Editing a nanobody against SepF

The surface this nanobody covers is a patch of helix, strand and adjoining loop on the cell division protein SepF from Candidatus Hadarchaeia. The binder is a single antibody domain of 125 residues, with binding loops CDR1, CDR2 and CDR3. All structures and binding effects described here are computed predictions, not laboratory measurements.

The target sequence, which may be one domain of the protein: MKRLLGGKPKVKPETVEEVPIMEIEEKSVSRPKGVSALEPIYIKSMELHSLVDVQEVSDELRAGNIMVLDISMLMNQDPAELKRAIDQLKGICQAIGGDVGRLTESKVLATPRFVNIQFKRAIA

The starting binder: QLQLQESGPGLVKPSETLSLTCTVSGGSISSGLYYWGWIRQPPGKGLEWIGHIHKGGSTEYNPSLENRVTISVDTSKNQFSLKLSSVTAADTAVYYCARAIYGIGLRDDYILDYRGQGTLVTVSS

Modelled complex:
């Protein structure tokens, strides 16, 4: 089940069980509503060429998107700068409540708020 | 089929320099995606990270050893090496060379995906 952060109408109340109908009326103006206000979450990819690129990644994470970052070029050219970029990215993810982790030897996954990365281990 | 093989003297006198070479076959040390590192295991103890190097010469060392350790790379020979100076009996261990990738998460970790068979180096008094 995918979790969404988009903007919307009505509410996840915690349900007061249950009376049936959800309701929608009051917060009408607060923003677009309805399920059509569920905005798609994108999984986007980009190459990380330098520290400057971290700002673009930050903007995407704050917009609620999942980022797949190709670190191969930067790792090959300047691993110290890659480490600095990843440290900044870790700080951003920690601040927004997202996560960051290695997906493959050349790819890093960074996630926005409410999305955690988990790797499963076989039961030993 | 990547293989790593340690070589060097198995016996080193106290106060001298321990010198080991790792020969890489079945892959290229010039790949920019990896670190090439050394770890050791003293008798009856756990593994201890010594340090690693990137093909471009960038190094990182265990702070407890950094005053005595030098790791270098020779891409033309597909080899990298360890020198540990001023050794004592506490440096007796099985030494392994390894390939590592930068582990990414909320902690700075390295993941070793290939390791040599290890070579025992004894520092004799």
């Amino acid at each position: 089940m995918k979790r969404l952060l988009g903007g919307k109408p009505k509410v996840k109340p915690e349900t007061v069980e249950e009376v049936p109908i959800m309701e929608i009326e009051e917060k009408s103006v607060s923003r677009p509503k309805g399920v059509s206000a569920l905005e798609p979450i994108y999984i986007k990819s980009m190459e990380l060429h330098s520290l400057v690129d971290v700002q673009e990644v930050s903007d995407e994470l704050r917009a609620g998107n999942i980022m797949v970052l190709d670190i191969s070029m930067l790792m090959n050219q300047d691993p110290a700068e890659l480490k600095r970029a990843i440290d900044q990215l870790k700080g951003i993810c920690q601040a927004i409540g997202g996560d960051v982790g290695r997906l493959t030897e050349s790819k890093v996954l960074a996630t926005p708020r409410f999305v955690n990365i988990q790797f499963k281990r076989a039961i030993a | 089929q990547l293989q790593l093989q340690e070589s060097g003297p198995g016996l080193v006198k106290p106060s001298e320099t321990l010198s080991l070479t790792c020969t890489v076959s079945g892959g290229s040390i010039s790949s920019g995606l990896y670190y090439w590192g050394w770890i050791r295991q003293p008798p009856g103890k756990g593994l201890e990270w010594i340090g690693h190097i990137h093909k471009g010469g960038s190094t990182e060392y265990n702070p407890s050893l950094e005053n005595r350790v030098t790791i270098s790379v020779d891409t033309s020979k597909n080899q990298f090496s360890l020198k540990l100076s001023s050794v004592t009996a506490a440096d007796t261990a099985v030494y392994y060379c390894a390939r590592a990738i930068y582990g990414i998460g909320l902690r700075d970790d390295y993941i070793l995906d290939y390791r040599g068979q290890g070579t025992l180096v004894t520092v004799s008094s």

Residues are numbered sequentially along each chain, without an antibody numbering scheme. At the start, the binder's CDR1 and CDR2 gather around target M75, N76 and P79, while CDR3 lies across target I86 and the strand carrying R102. Each round edits the parent sequence, meaning the best design so far, and is compared with it.

The first round makes the edit Y110H in CDR3. The variant's predicted interaction keeps about the strength of the parent sequence. The tyrosine only grazes target K83, which may be why a smaller ring makes little difference, although the histidine variant cannot be placed reliably. Y110 stays.

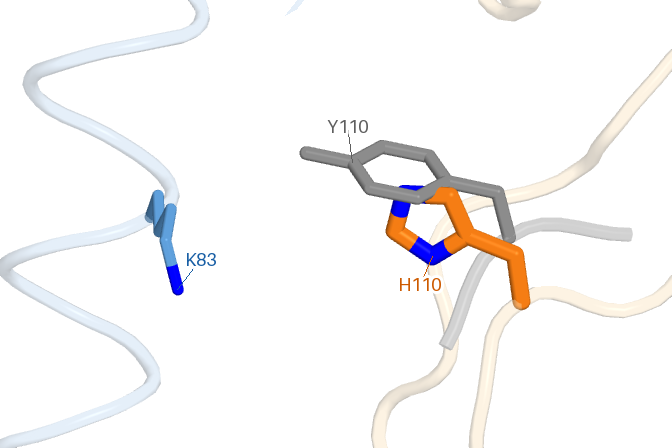
Y110H beside target K83, with the old side chain in gray, the new one in orange and the target in blue. Only one of the repeated predictions is pictured each time, with dashes for its possible hydrogen bonds; the text follows the consensus of the predictions, so the two can differ.

The next round pairs G32L in CDR1 with S58R in CDR2. Carrying G32L/S58R, the modelled complex appears less stable than that of the parent sequence. Binder G32 lightly brushes target M75 and N76, and binder S58 just reaches target P79. Both edits put a large side chain where there was little or none, so crowding is plausible. The new pose is uncertain, however, and neither edit can be blamed alone. Both are dropped.

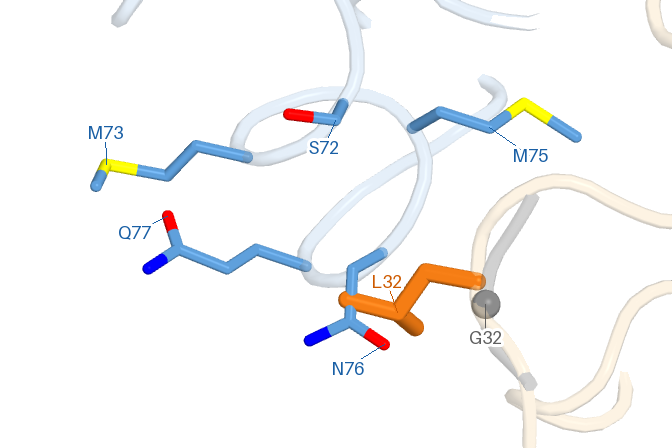
G32L laid onto the earlier pose, near target S72, M73, M75, N76 and Q77.

K55Y replaces a flexible, charged CDR2 side chain with an aromatic one. In this model, it appears to leave the binder worse at binding the target. The lysine hydrogen bonds to target N76, while no dependable pose emerges with tyrosine. A stiff ring may be unable to bring its hydroxyl to the spot that the lysine's amine reaches. K55 is retained.

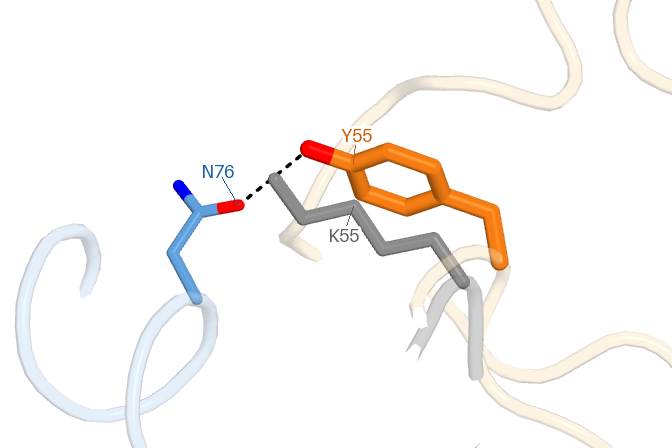
K55Y next to target N76.

G32W/L33H changes neighbouring residues in CDR1. The variant's predicted grip on the target is looser than before. In the parent sequence, L33 rests against target S72 and G32 sits at the edge of target M75 and N76. The variant's geometry is unresolved, so the cost could come from the tryptophan's bulk, the histidine's polarity or both. Neither edit is kept.

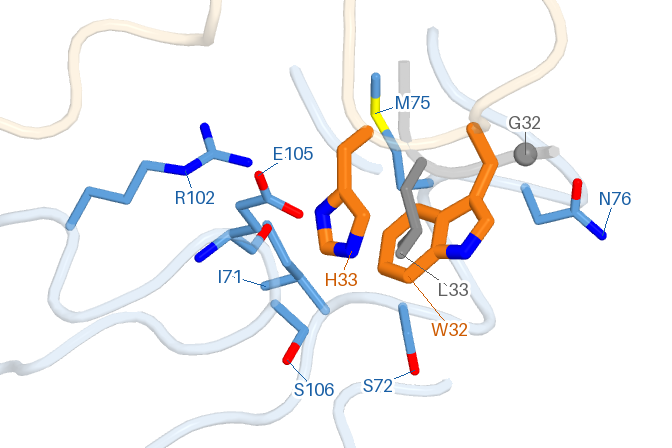
G32W/L33H with target residues including S72, M75, N76 and E105.

G32Y is then made alone. The computed interaction loses strength against the parent sequence. No trustworthy pose shows what replaces the glycine's faint contact with target M75 and N76, but this time the loss belongs to a single position. Together with the leucine and tryptophan variants, it suggests that the loop needs either the small size of glycine or its backbone freedom. G32 remains.

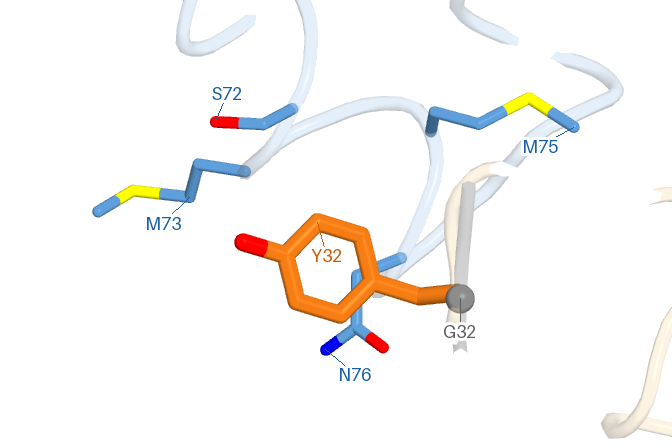
G32Y laid onto the earlier pose, beside target S72, M73, M75 and N76.

S31N/Y102L combines an edit in CDR1 with one in CDR3. With this pair, the modelled complex appears far more stable than that of the parent sequence. Binder position 31 has no steady contact as either serine or asparagine. At binder position 102, tyrosine packs against target I86, whereas leucine meets L82, K83 and I86 and preserves the backbone hydrogen bond to target R102. The pose shifts, giving binder G103 a backbone hydrogen bond to target K90 and costing binder E60 its salt bridge with target K83.

Leucine probably fits this helix better, nestling among aliphatic side chains and the hydrocarbon stem of the lysine. That is an inference, since the two edits are not separated here. Both are carried forward in the new parent sequence.

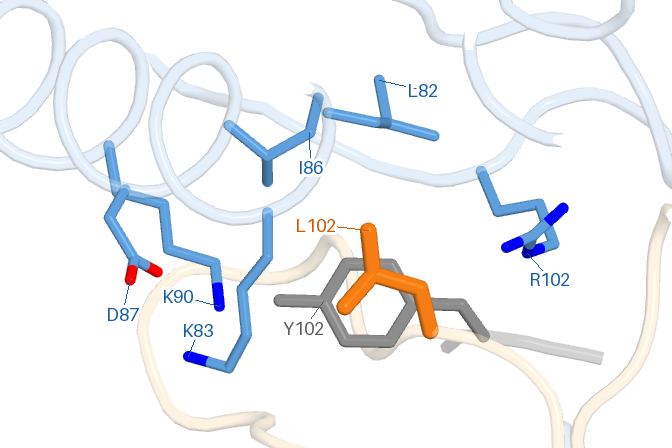
Y102L among target L82, K83, I86, D87, K90 and R102.

D109N removes a negative charge from CDR3 while keeping the side chain's shape. In this model, it leaves the binder no better or worse at binding. The aspartate's salt bridge with target K83 becomes a hydrogen bond from asparagine to the same lysine. Charge pairs on a protein surface compete with water, which may explain why a neutral partner serves about as well. The parent sequence keeps D109.

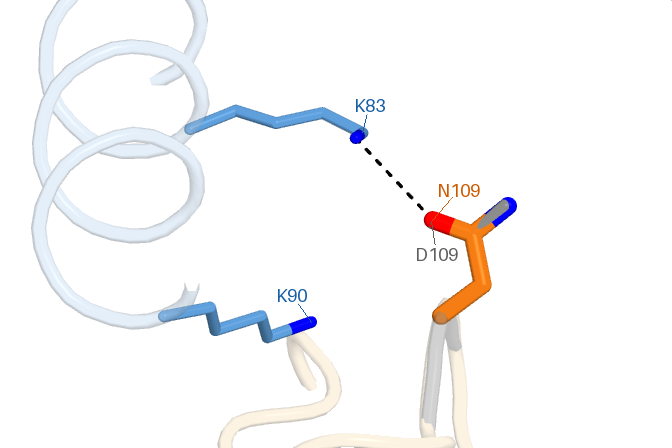
D109N with target K83 and K90.

Y35D/I101Y takes an aromatic ring out of CDR1 and adds one to CDR3. The variant's grip is predicted to be far looser than before. Binder Y35 lies against target M75 and P79, and binder I101 against target R102, but the replacements cannot be positioned with confidence. Aspartate is a poor chemical match for methionine and proline, and tyrosine may not fit the space isoleucine occupies. Either could account for the loss, and both are discarded.

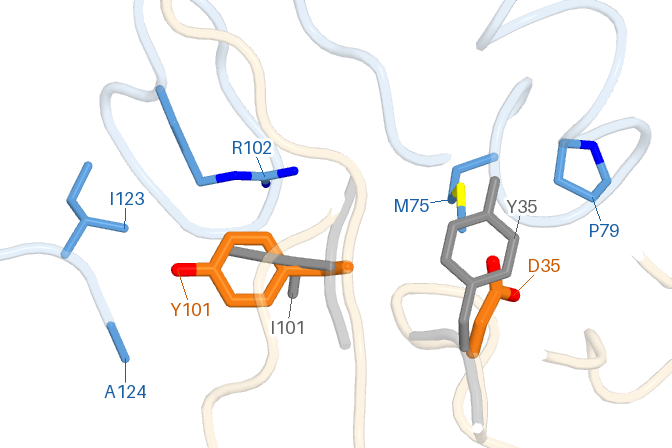
Y35D/I101Y laid onto the earlier pose, with target residues including M75, P79 and R102.

H54Y/L106W enlarges a residue in each of CDR2 and CDR3. The predicted interaction loses a great deal of strength against the parent sequence. Like the histidine, binder Y54 touches target M75, N76 and P79, but it hydrogen bonds to N76 in place of the M75 backbone. Binder L106 sits on target K90 and V100, whereas tryptophan leans on Q94 and hydrogen bonds to D99.

The pose shifts and picks up other contacts, including a backbone hydrogen bond between binder L33 and target E105. Meanwhile binder Y35 leaves target P79, and binder D108 loses its backbone hydrogen bond to target K90. The larger rings may be pushing the binder out of a better fit, so new contacts need not signal progress. The pair is not kept.

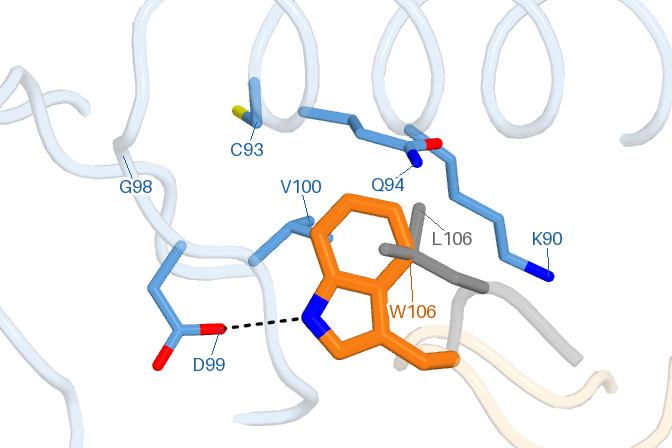
L106W with the old binder laid onto the new pose, near target K90, Q94, D99 and V100.

S58G/G105N introduces a glycine in CDR2 and replaces one in CDR3. Carrying these edits, the computed complex appears less stable than that of the parent sequence. Binder position 58 gives up its slight touch on target P79. Binder G105 skims target K90, V100 and G101, and the asparagine makes a backbone hydrogen bond to K90. However, binder G103 loses its own bond to that lysine, and binder H54 no longer packs against target M75. The exchange seems unfavorable overall, and the parent sequence stands.

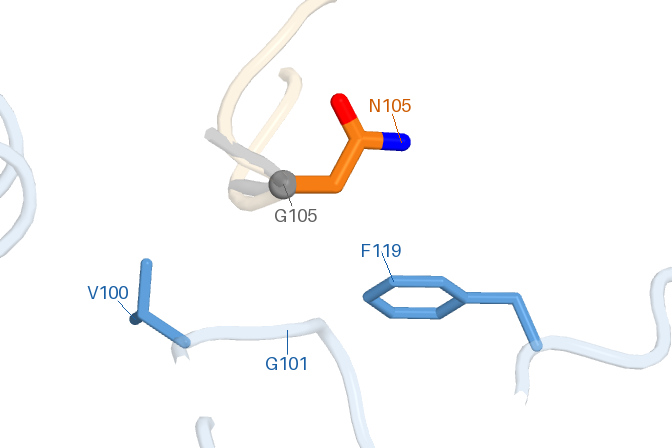
G105N near target V100, G101 and F119.

L102V shortens a CDR3 side chain by one carbon. In this model, it appears to leave the binder far worse at binding the target. Valine keeps the contact with target I86 and the backbone hydrogen bond to target R102, but no longer reaches L82 or K83. Elsewhere, binder Y34 takes over from L33 in packing against target E105, and binder H54 loses its packing on target M75. This lone edit shows that the position matters, probably because leucine's reach and shape fill the space along the helix. L102 stays.

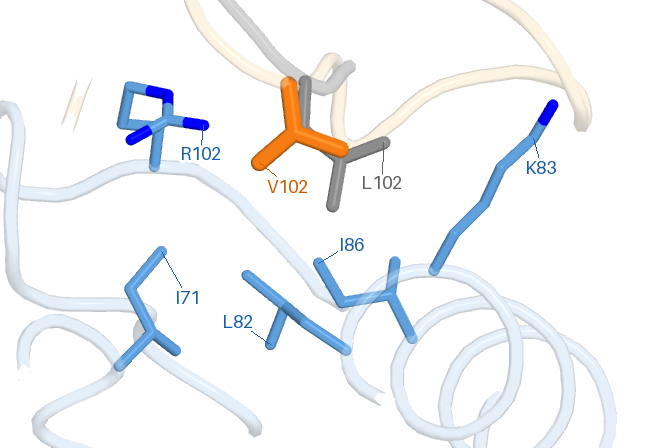
L102V among target I71, L82, K83, I86 and R102.

Y34W exchanges one aromatic residue for a larger one in CDR1. The variant's predicted grip is far tighter than before. The tyrosine hydrogen bonds to target E105, yet the tryptophan makes no lasting contact with the target. Binder K55 gains packing against target N76, while binder L33 loses it with target S72, and binder Y35 and H54 lose it with target M75. These contacts do not explain the improvement. Y34W joins S31N/Y102L in the parent sequence.

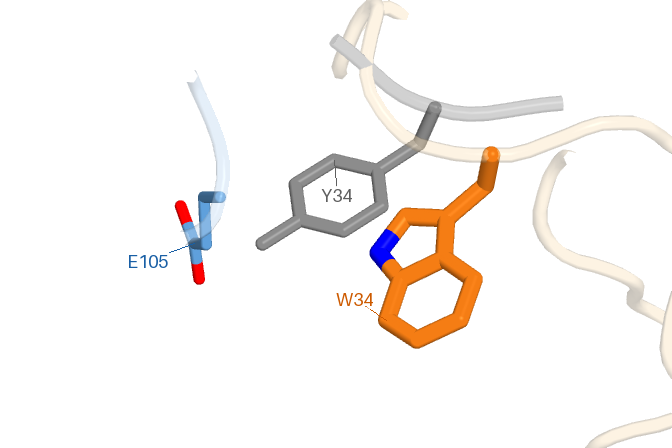
Y34W and target E105.

L33R/L102Q replaces leucines in CDR1 and CDR3 with polar residues. With these edits, the modelled complex appears far less stable than that of the parent sequence. Binder L33 lies against target M75 and E105, and the arginine forms a salt bridge with E105 in a different overall pose. Binder Q102 holds the backbone hydrogen bond to target R102 but gives up the packing on L82, K83 and I86. Given the valine result, that lost packing is a likely cause, though the arginine may contribute. Neither edit is adopted.

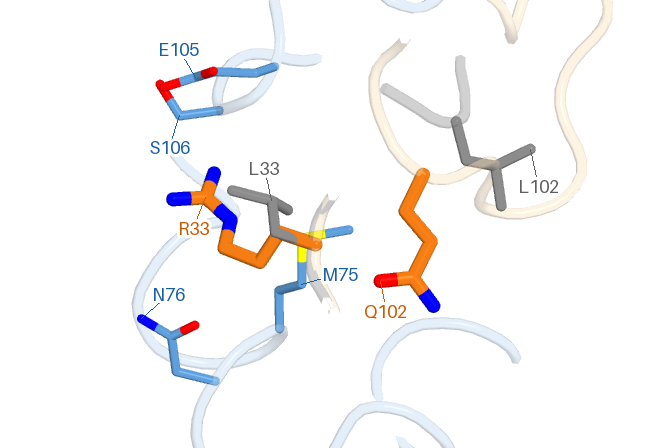
L33R/L102Q with the old binder laid onto the new pose, showing target M75, N76, E105 and S106.

Y35W/G103L adds bulk to CDR1 and CDR3. The computed interaction is much weaker than that of the parent sequence. Before the edits, binder Y35 rests on target P79 and binder G103 makes a backbone hydrogen bond to target K90. Afterward the pose is too uncertain to read. Tryptophan may crowd the proline, or leucine may disturb a loop shape that glycine allows. Both edits are set aside.

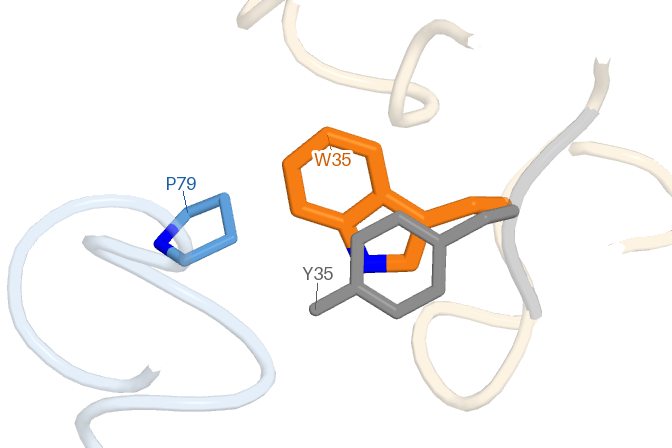
Y35W laid onto the earlier pose, beside target P79.

S58V/L102I places branched hydrophobic residues in CDR2 and CDR3. In this model, the pair leaves the binder far worse at binding. Binder S58 grazes target P79 and A80, while valine has no steady contact. Binder I102 meets the same target residues as leucine, L82, K83 and I86, and keeps the backbone hydrogen bond to target R102. The pose shifts, bringing binder L33 against target S72 and S106 and binder W34 against target E105, while binder K55 loses its packing on target N76.

The contacts do not readily explain so large a loss. Isoleucine, like valine, branches right beside the backbone and may strain the loop, but S58V could also be responsible. The parent sequence is unchanged.

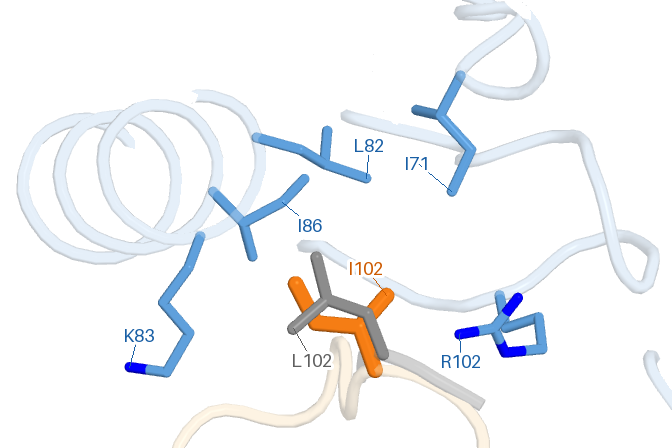
L102I with the old binder laid onto the new pose, among target I71, L82, K83, I86 and R102.

The best design overall is S31N/Y34W/Y102L. It is predicted to bind far better than the start, and its interface is modelled with confidence.

Its sequence: QLQLQESGPGLVKPSETLSLTCTVSGGSISNGLWYWGWIRQPPGKGLEWIGHIHKGGSTEYNPSLENRVTISVDTSKNQFSLKLSSVTAADTAVYYCARAILGIGLRDDYILDYRGQGTLVTVSS

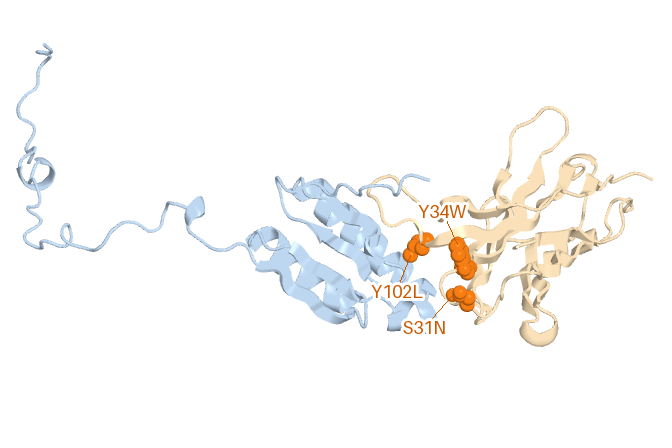
The whole final complex, with the target in pale blue, the binder in pale orange and the side chains changed by S31N/Y34W/Y102L as orange spheres.

Against this target, the predictions favor a CDR3 that lays aliphatic side chains across the helix and strand. Leucine at binder position 102 covers target L82, K83 and I86, and the variants with valine, isoleucine or glutamine there all fare far worse, though only valine is tested alone. Binder I101, I104 and L106 extend the packing over target R102, V100 and their neighbours, while binder G103 and D108 hold target K90 through backbone hydrogen bonds. Binder positions 109 and 110, near target K83, tolerate the conservative edits tried.

In CDR1 and CDR2, the predictions favor tryptophan at binder position 34, for reasons the contacts leave open, glycine at 32, and lysine at 55 facing target N76. They also support keeping binder L33, Y35 and H54 around target M75 and P79, although that evidence comes from paired edits. The changes to avoid are added bulk at binder position 32, a shorter or polar side chain at 102 and, less certainly, larger residues at 54, 101, 103, 105 and 106. A new hydrogen bond or salt bridge is not expected to pay for disturbing the existing fit.